User: The target is an HPt domain-containing protein from Pezizomycotina.

Target sequence: MDDDEEEREFSKSIVFGFFEQAEQTFEEMKEALDKSDLAALASLGHFLKGSSATLGLTKVKDSCERIQHFGQKKDESGTVDEPDAAVCLKRIRETLKEVKEQYQEVEGVLRKFYA

Starting nanobody, numbered sequentially along the chain: QVQLVESGGGLVQAGDSLRLSCAASGRTFHLLASGWFRQALGKEREFVAVIRRVDDYTYYTDSVKGRFTISRDNAKNTVYLQMNSLKPEDTAVYYCARIENLLNLRGRYPSDYDYWGQGTQVTVSS

Folding the sequences together gives this model.
């Protein structure tokens, strides 16, 4: 307990590091969508899935996994091909909206906790 | 992929100053912390300093406290190590490194770091 303040500051740095990674990843996803860059979207989804899993943010993690799968030209489950890039892009656009909402809810809770 | 390039090394005399630079290129927006390590001939790579991006927290190994300062310039994607009052025992190859993994932000060990530069030699003569 004698290091509780330092442990709190460290855990805060992890959470705020995640906020920065998530917000920058969302901006990169928007740019990749504008360029129809499915490979970039798969990579970005995979990255944010990992960061979200680290914090136990299951809804955000699962939405990022769906973005990864659609970017790989797969269906939501990742097991069936979806060769139509336009369908994949549309589904990523819809999922990005969902993940931003899920993220904003969690961000609010966590910022309040560390305020 | 991330590439890190160190510069600013050289041969100096005891008491002199040097500033090392570490420029990052490639996919850099996920990088959360930056560190400097050094490796003297015949020794293992040792921690020198770390800076976290989100809160500018810094930490230094004891032998450099008060003499070395780590800093960053986000616009240039560059991290610096200002080395003052150099001693012969500071002679080493200096490596910059960056952390992407959220769990590794303490940054005290080489295994915490995801990307490494190729190093720049610093030699301090008496």
């Amino acid at each position: 307990m004698d290091d509780d303040e330092e442990e709190r500051e460290f855990s805060k740095s992890i959470v705020f590091g995640f906020f920065e990674q998530a917000e920058q990843t969302f901006e990169e996803m928007k740019e990749a969508l504008d360029k129809s860059d499915l490979a970039a979207l798969a990579s970005l989804g995979h990255f944010l899935k990992g960061s979200s899993a680290t914090l136990g943010l299951t809804k955000v993690k699962d939405s990022c996994e769906r973005i990864q799968h659609f970017g790989q030209k797969k269906d939501e489950s990742g097991t069936v091909d979806e060769p139509d890039a336009a369908v994949c892009l549309k589904r990523i656009r819809e999922t990005l909206k969902e993940v931003k909402e899920q993220y904003q809810e969690v961000e609010g809770v966590l910022r309040k906790f560390y305020a | 992929q991330v590439q890190l390039v160190e510069s600013g090394g050289g041969l100096v005399q005891a008491g002199d100053s040097l500033r090392l630079s570490c420029a990052a290129s490639g996919r850099t927006f996920h990088l959360l912390a930056s560190g400097w390590f050094r490796q003297a001939l015949g020794k293992e790579r040792e921690f020198v300093a770390v800076i976290r991006r989100v809160d500018d927290y810094t930490y230094y190994t004891d032998s450099v406290k008060g003499r070395f300062t780590i800093s960053r310039d986000n616009a240039k994607n560059t991290v610096y190590l200002q080395m003052n009052s150099l001693k012969p025992e500071d002679t080493a190859v200096y490596y910059c490194a960056r952390i992407e993994n959220l769990l590794n932000l303490r940054g005290r060990y080489p295994s915490d770091y995801d990307y490494w530069g190729q190093g720049t030699q610093v030699t301090v003569s008496s």

Advisor: All structures and binding changes here are computational predictions, not observations.

User: Suppose someone swaps in V54F and L105I. Is that an upgrade for binding?

Advisor: Yes, a predicted upgrade, so this becomes the incumbent, the best design so far. In CDR2, F54 keeps valine's contacts with target S13, F16 and E20 and adds G17, where the lack of a side chain may leave room for a ring. In CDR3, I105 trades target F10 for S13 while holding I14. Either replacement could be responsible.

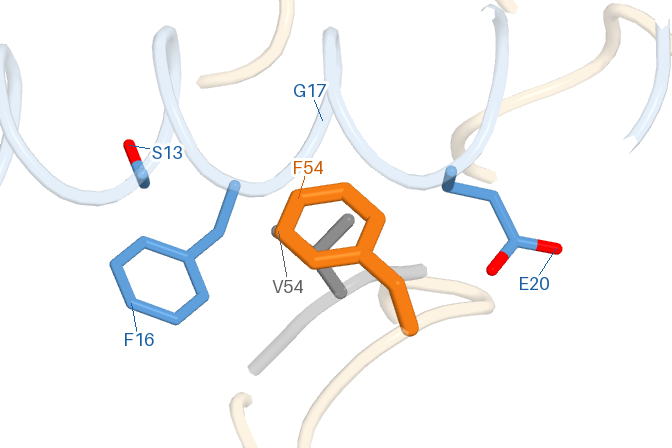
V54F beside target S13, F16, G17 and E20, with the old side chain gray, the new one orange and target residues blue. Only one of the repeated predictions is pictured each time, with dashes for its possible hydrogen bonds; the description keeps to bonds found in a majority of the models.

User: Give me a call on R27K with L32W: keep, cut, or indifferent?

Advisor: Cut; predicted binding worsens sharply. Both sit in CDR1, where R27 only grazes target S43 and L32 rests against target G17 and Q21. Tryptophan may be too bulky there, but the variant cannot be placed reliably and the replacements are not separated.

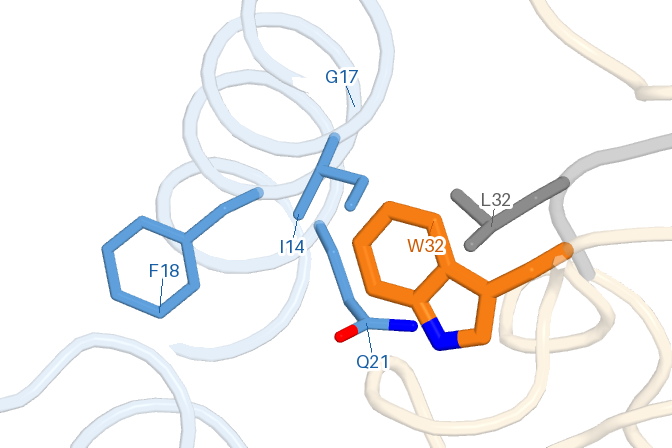
L32W with target I14, G17, F18 and Q21.

User: Should F29W with I105H go into affinity maturation?

Advisor: No; it is predicted to undermine binding badly. In CDR1, W29 gains target Q21 and a hydrogen bond to E28, but loses L44. H105 leaves target S13 and I14 for F10, and binder L102 loses target G17 and Q21. The lost packing may outweigh the new bond.

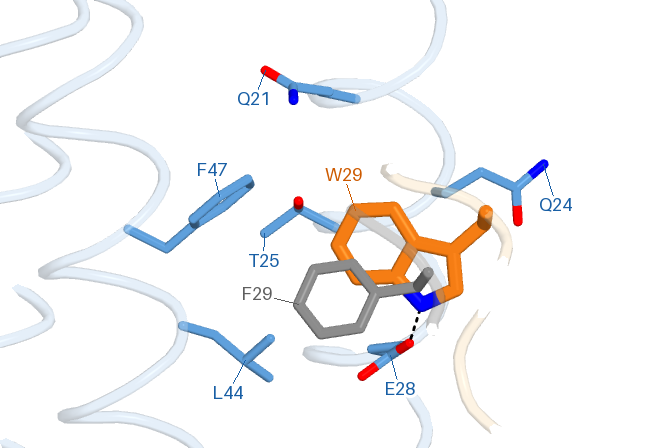
F29W with target Q21, Q24, T25, E28, L44 and F47.

User: What's the verdict on L32W with L102R?

Advisor: Unfavourable, with much weaker predicted binding. L102 in CDR3 nestles among target G17, F18, Q21 and S51, whereas R102 finds no lasting partner. W32 keeps only G17, the nanobody shifts, and its H30 loses a backbone hydrogen bond to target Q21. A long, charged side chain probably suits this uncharged patch poorly, though W32 may share the blame.

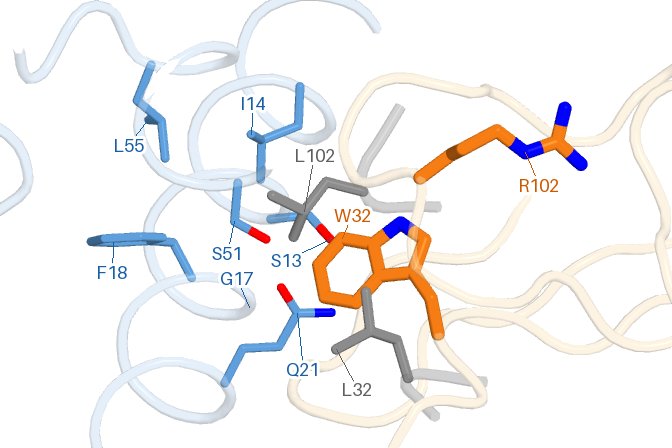
L32W and L102R with target G17, F18, Q21 and S51.

User: Does the variant with L32Q and L102T bind more tightly than the incumbent?

Advisor: No, far less tightly by prediction, and its placement is uncertain. Both leucines cover target G17 and Q21, so making them polar plausibly removes a shared hydrophobic contact.

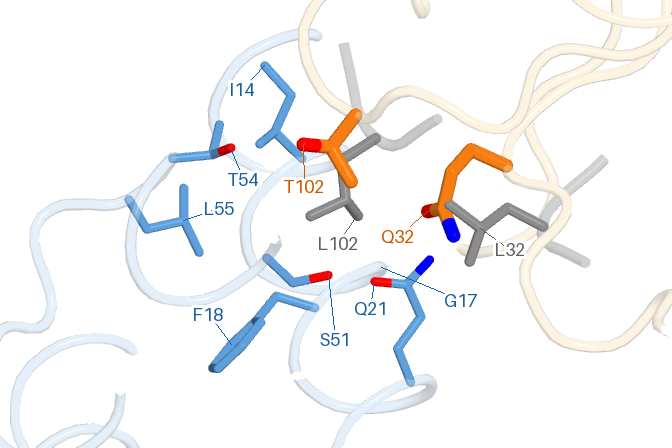
L102T and L32Q with target G17, F18, Q21 and S51.

User: Would L32H alone be an upgrade?

Advisor: No, a large predicted downgrade, with no dependable binding geometry. This isolates position 32, suggesting that a polar ring cannot stand in for leucine against target G17 and Q21.

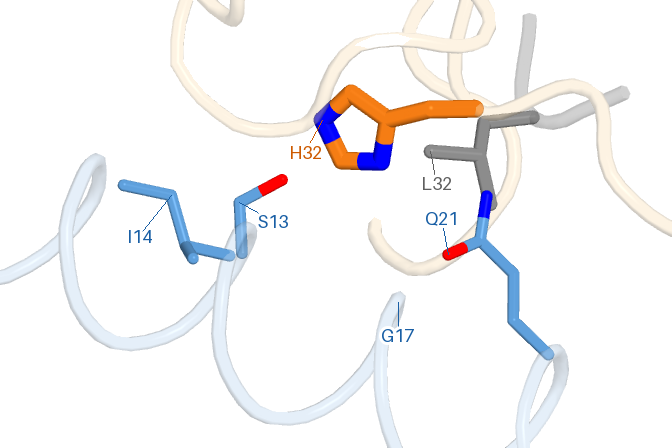
L32H with target S13, I14, G17 and Q21.

User: Keep, cut, or indifferent on F29H with R106G?

Advisor: Indifferent; predicted binding is about flat, and the incumbent stays. F29 touches target Q24, T25, E28, L44 and F47, while H29 keeps only Q24. In CDR3, G106 all but loses arginine's contact with target F10. Binder R27 may compensate, forming a hydrogen bond to target T25 and a salt bridge to E28.

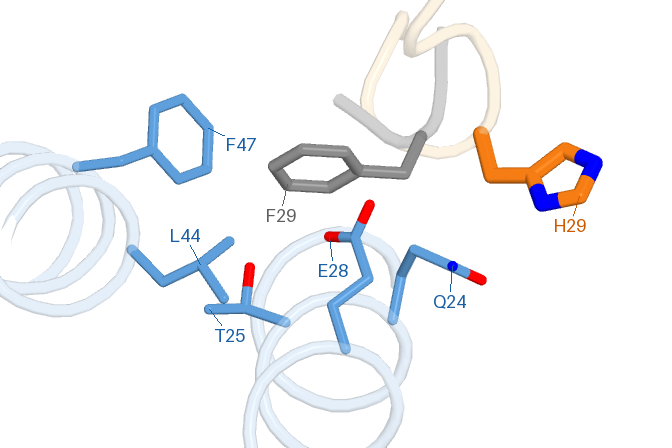
F29H with target Q24, T25, E28, L44 and F47.

User: Should L32Y go into affinity maturation?

Advisor: No; it is expected to undermine binding severely, and the complex is poorly defined. The space over target G17 and Q21 may be too tight for tyrosine's ring.

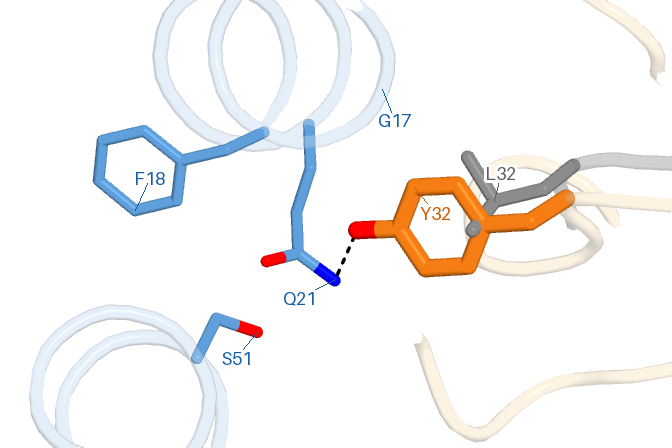
L32Y with target G17, F18, Q21 and S51.

User: And the verdict on L32Y with R52V?

Advisor: Strongly unfavourable in the prediction, again without a reliable placement. Valine cannot make the side-chain hydrogen bond that R52 in CDR2 offers target S13. Since L32Y already fares badly alone, this round says little about position 52.

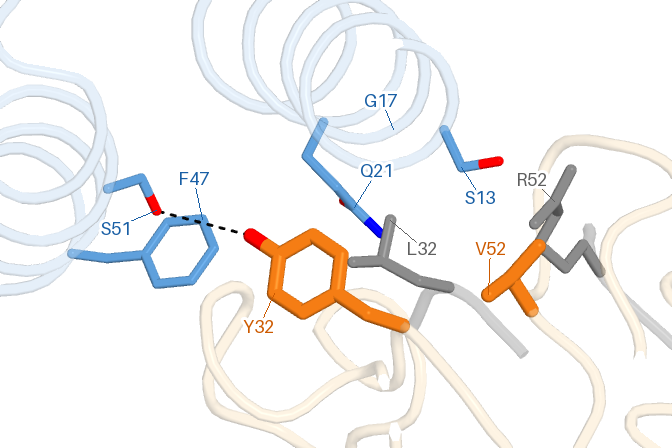
L32Y and R52V with target S13, G17 and Q21.

User: Does L32S with E100N bind more tightly than the incumbent?

Advisor: No, it is predicted to bind far less tightly, with no clear docking position. E100 in CDR3 meets target Q21 through a backbone hydrogen bond, which asparagine could in principle keep. Small, polar serine at 32 is the likelier culprit, though that is an inference.

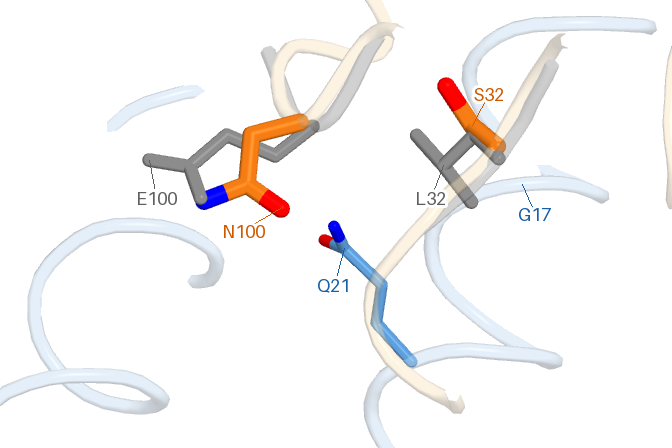
L32S and E100N laid onto the incumbent's pose, with target G17 and Q21.

User: Suppose R53E and F54R go in. Is that an upgrade?

Advisor: No, a steep predicted downgrade, and the model cannot settle on an arrangement. R53 in CDR2 forms a salt bridge with target E20, which glutamate could repel. R54 also puts a charge where a ring lies against target F16 and G17. Either could hurt.

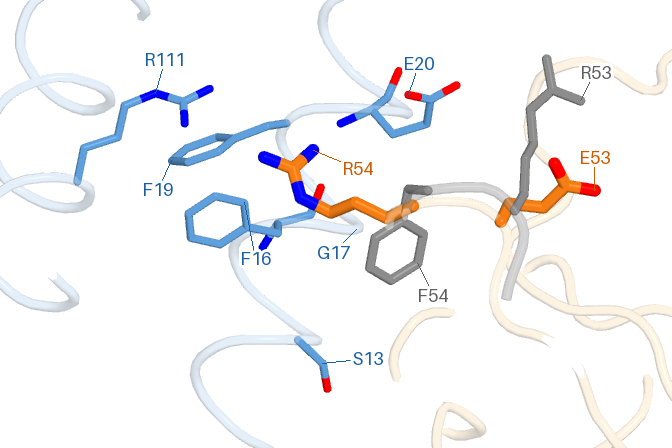
F54R and R53E laid onto the incumbent's pose, with target S13, F16, G17 and E20.

User: What's your call on R27S with R53H?

Advisor: Keep; predicted binding improves, making this the incumbent. Neither new residue holds on to the target, and the salt bridge to target E20 disappears, so their own contacts don't explain the gain. Elsewhere, binder L102 picks up target T54, and I105 moves from target I14 to F10.

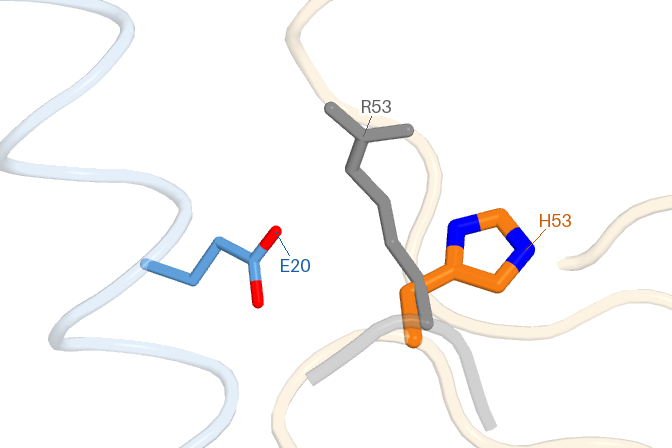
R53H with target E20.

User: Should F29R with Y109E go into affinity maturation?

Advisor: Yes; it is predicted to boost binding and becomes the incumbent. R29 gives up target T25, L44 and F47, but stays against E28, hydrogen-bonds to Q24 and forms a salt bridge with E31. Binder H30 adds hydrogen bonds to target T25 and E28. Position 109 makes no lasting contact either way, so arginine meeting this acidic stretch is the likelier cause, though it isn't isolated.

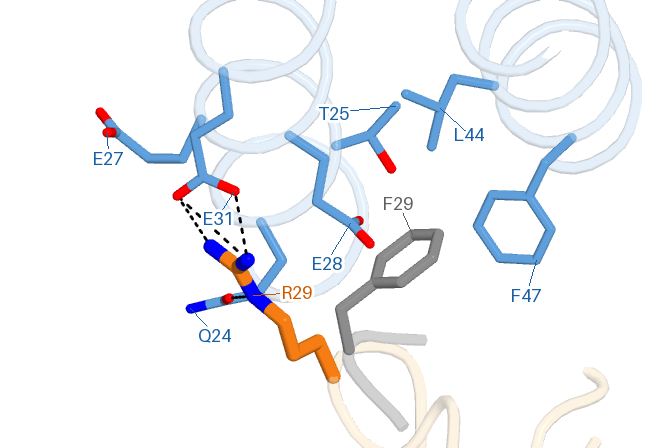
F29R with target Q24, T25, E28, E31, L44 and F47.

User: What's the verdict on S27R?

Advisor: Favourable: predicted binding improves, and this is the new incumbent. Serine stays clear of the target, while the restored arginine hydrogen-bonds to target T25, forms a salt bridge with E28 and lies against L44 and F47. Binder H30 gives up its bonds to T25 and E28. R27 appears to fill the space that F29 has vacated.

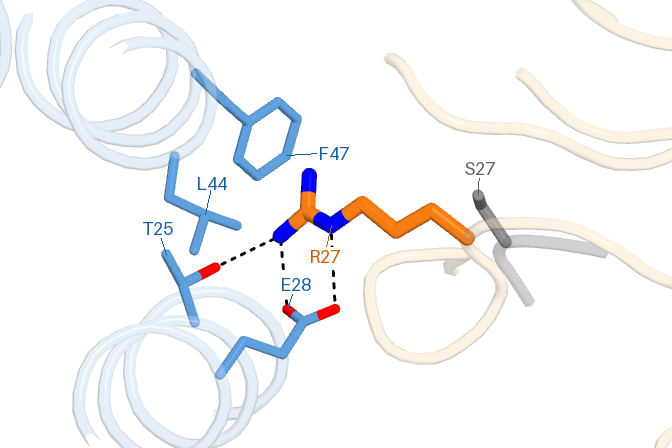
S27R with target T25, E28, L44 and F47.

User: Does R29Y with L102R bind more tightly than the incumbent?

Advisor: No, far less tightly by prediction, and no trustworthy complex emerges. Tyrosine cannot reproduce R29's salt bridge to target E31, and arginine again replaces the leucine beside target G17 and F18. Both may contribute.

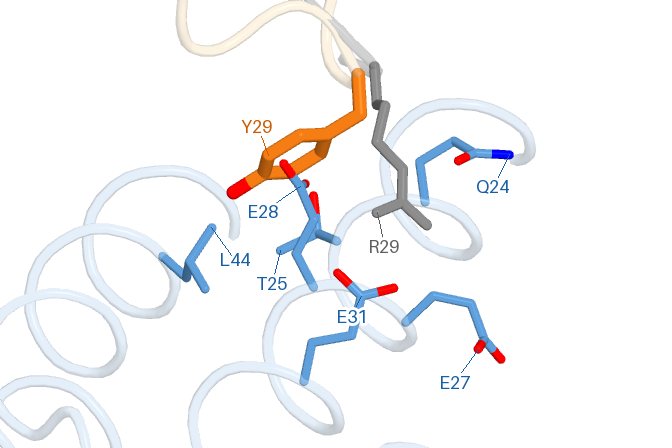
R29Y laid onto the incumbent's pose, with target Q24, E28 and E31.

User: Would R29F alone be an upgrade?

Advisor: No, a large predicted downgrade. F29 regains target T25 and L44 but loses the hydrogen bond to Q24 and the salt bridge to E31. Binder R27 also loses its hold on target T25 and E28. The ring seems to compete with R27 for one patch, whereas R29 leaves room for it.

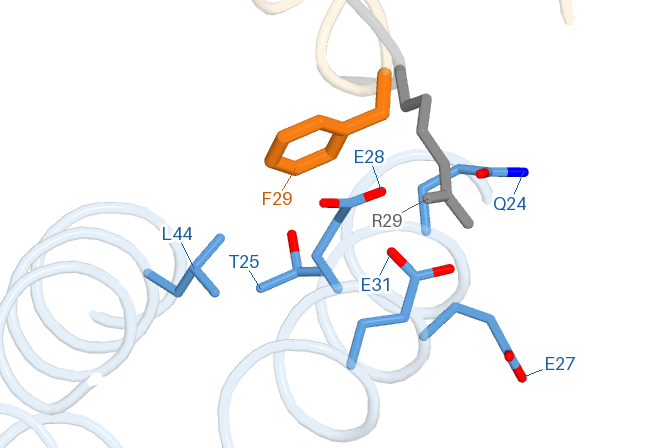
R29F with target Q24, T25, E28, E31 and L44.

User: Keep, cut, or indifferent on R27S with R52K?

Advisor: Cut; predicted binding worsens. K52 preserves arginine's salt bridge to target E9 and adds a hydrogen bond to S13. S27, however, abandons target T25, E28, L44 and F47. Binder H30 bonds to T25 and E28 again, but apparently not enough to compensate, consistent with the earlier gain from S27R alone.

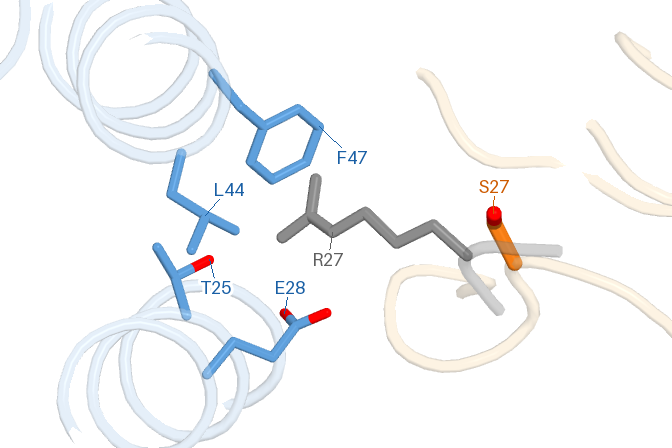
R27S with target T25, E28, L44 and F47.

User: Which design comes out best?

Advisor: The incumbent from the S27R round. It carries F29R, R53H, V54F, L105I and Y109E, with R27 as in the starting nanobody. Its predicted binding is far better than the start's, and its interface is modelled with confidence.

Final sequence: QVQLVESGGGLVQAGDSLRLSCAASGRTRHLLASGWFRQALGKEREFVAVIRHFDDYTYYTDSVKGRFTISRDNAKNTVYLQMNSLKPEDTAVYYCARIENLLNIRGREPSDYDYWGQGTQVTVSS

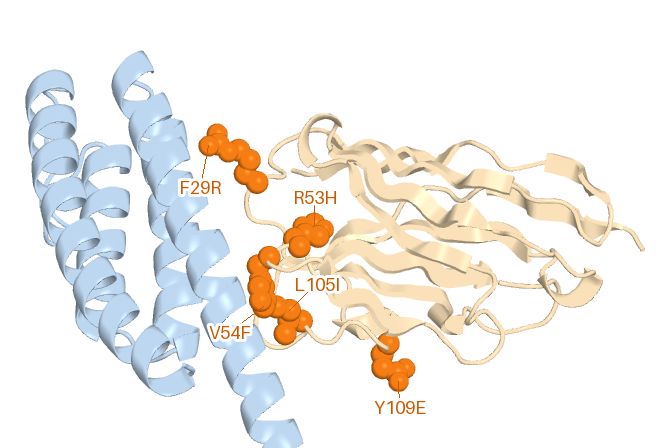
The whole final complex, with the target pale blue, the binder pale orange and side chains that differ from the start as orange spheres.

User: What does this target want from a binder?

Advisor: The predictions favor a hydrophobic centre flanked by positive charge. Binder L32 and L102 cover the helical surface around target G17 and Q21, while H30 and E100 make backbone hydrogen bonds to Q21. Nonpolar F54 and I105, introduced together, extend the contact across target F10, S13 and F16.

On one flank, the predictions favor arginines at both 27 and 29, pairing with target E28 and E31. On the other, a basic residue at 52 meets target E9. The salt bridge from position 53 to target E20 appears dispensable.

They argue against aromatic or polar replacements for L32, and against a ring at 29 that crowds R27. Arginine or threonine at 102 and the R53E and F54R combination also look unfavourable, though those replacements are only tested in pairs.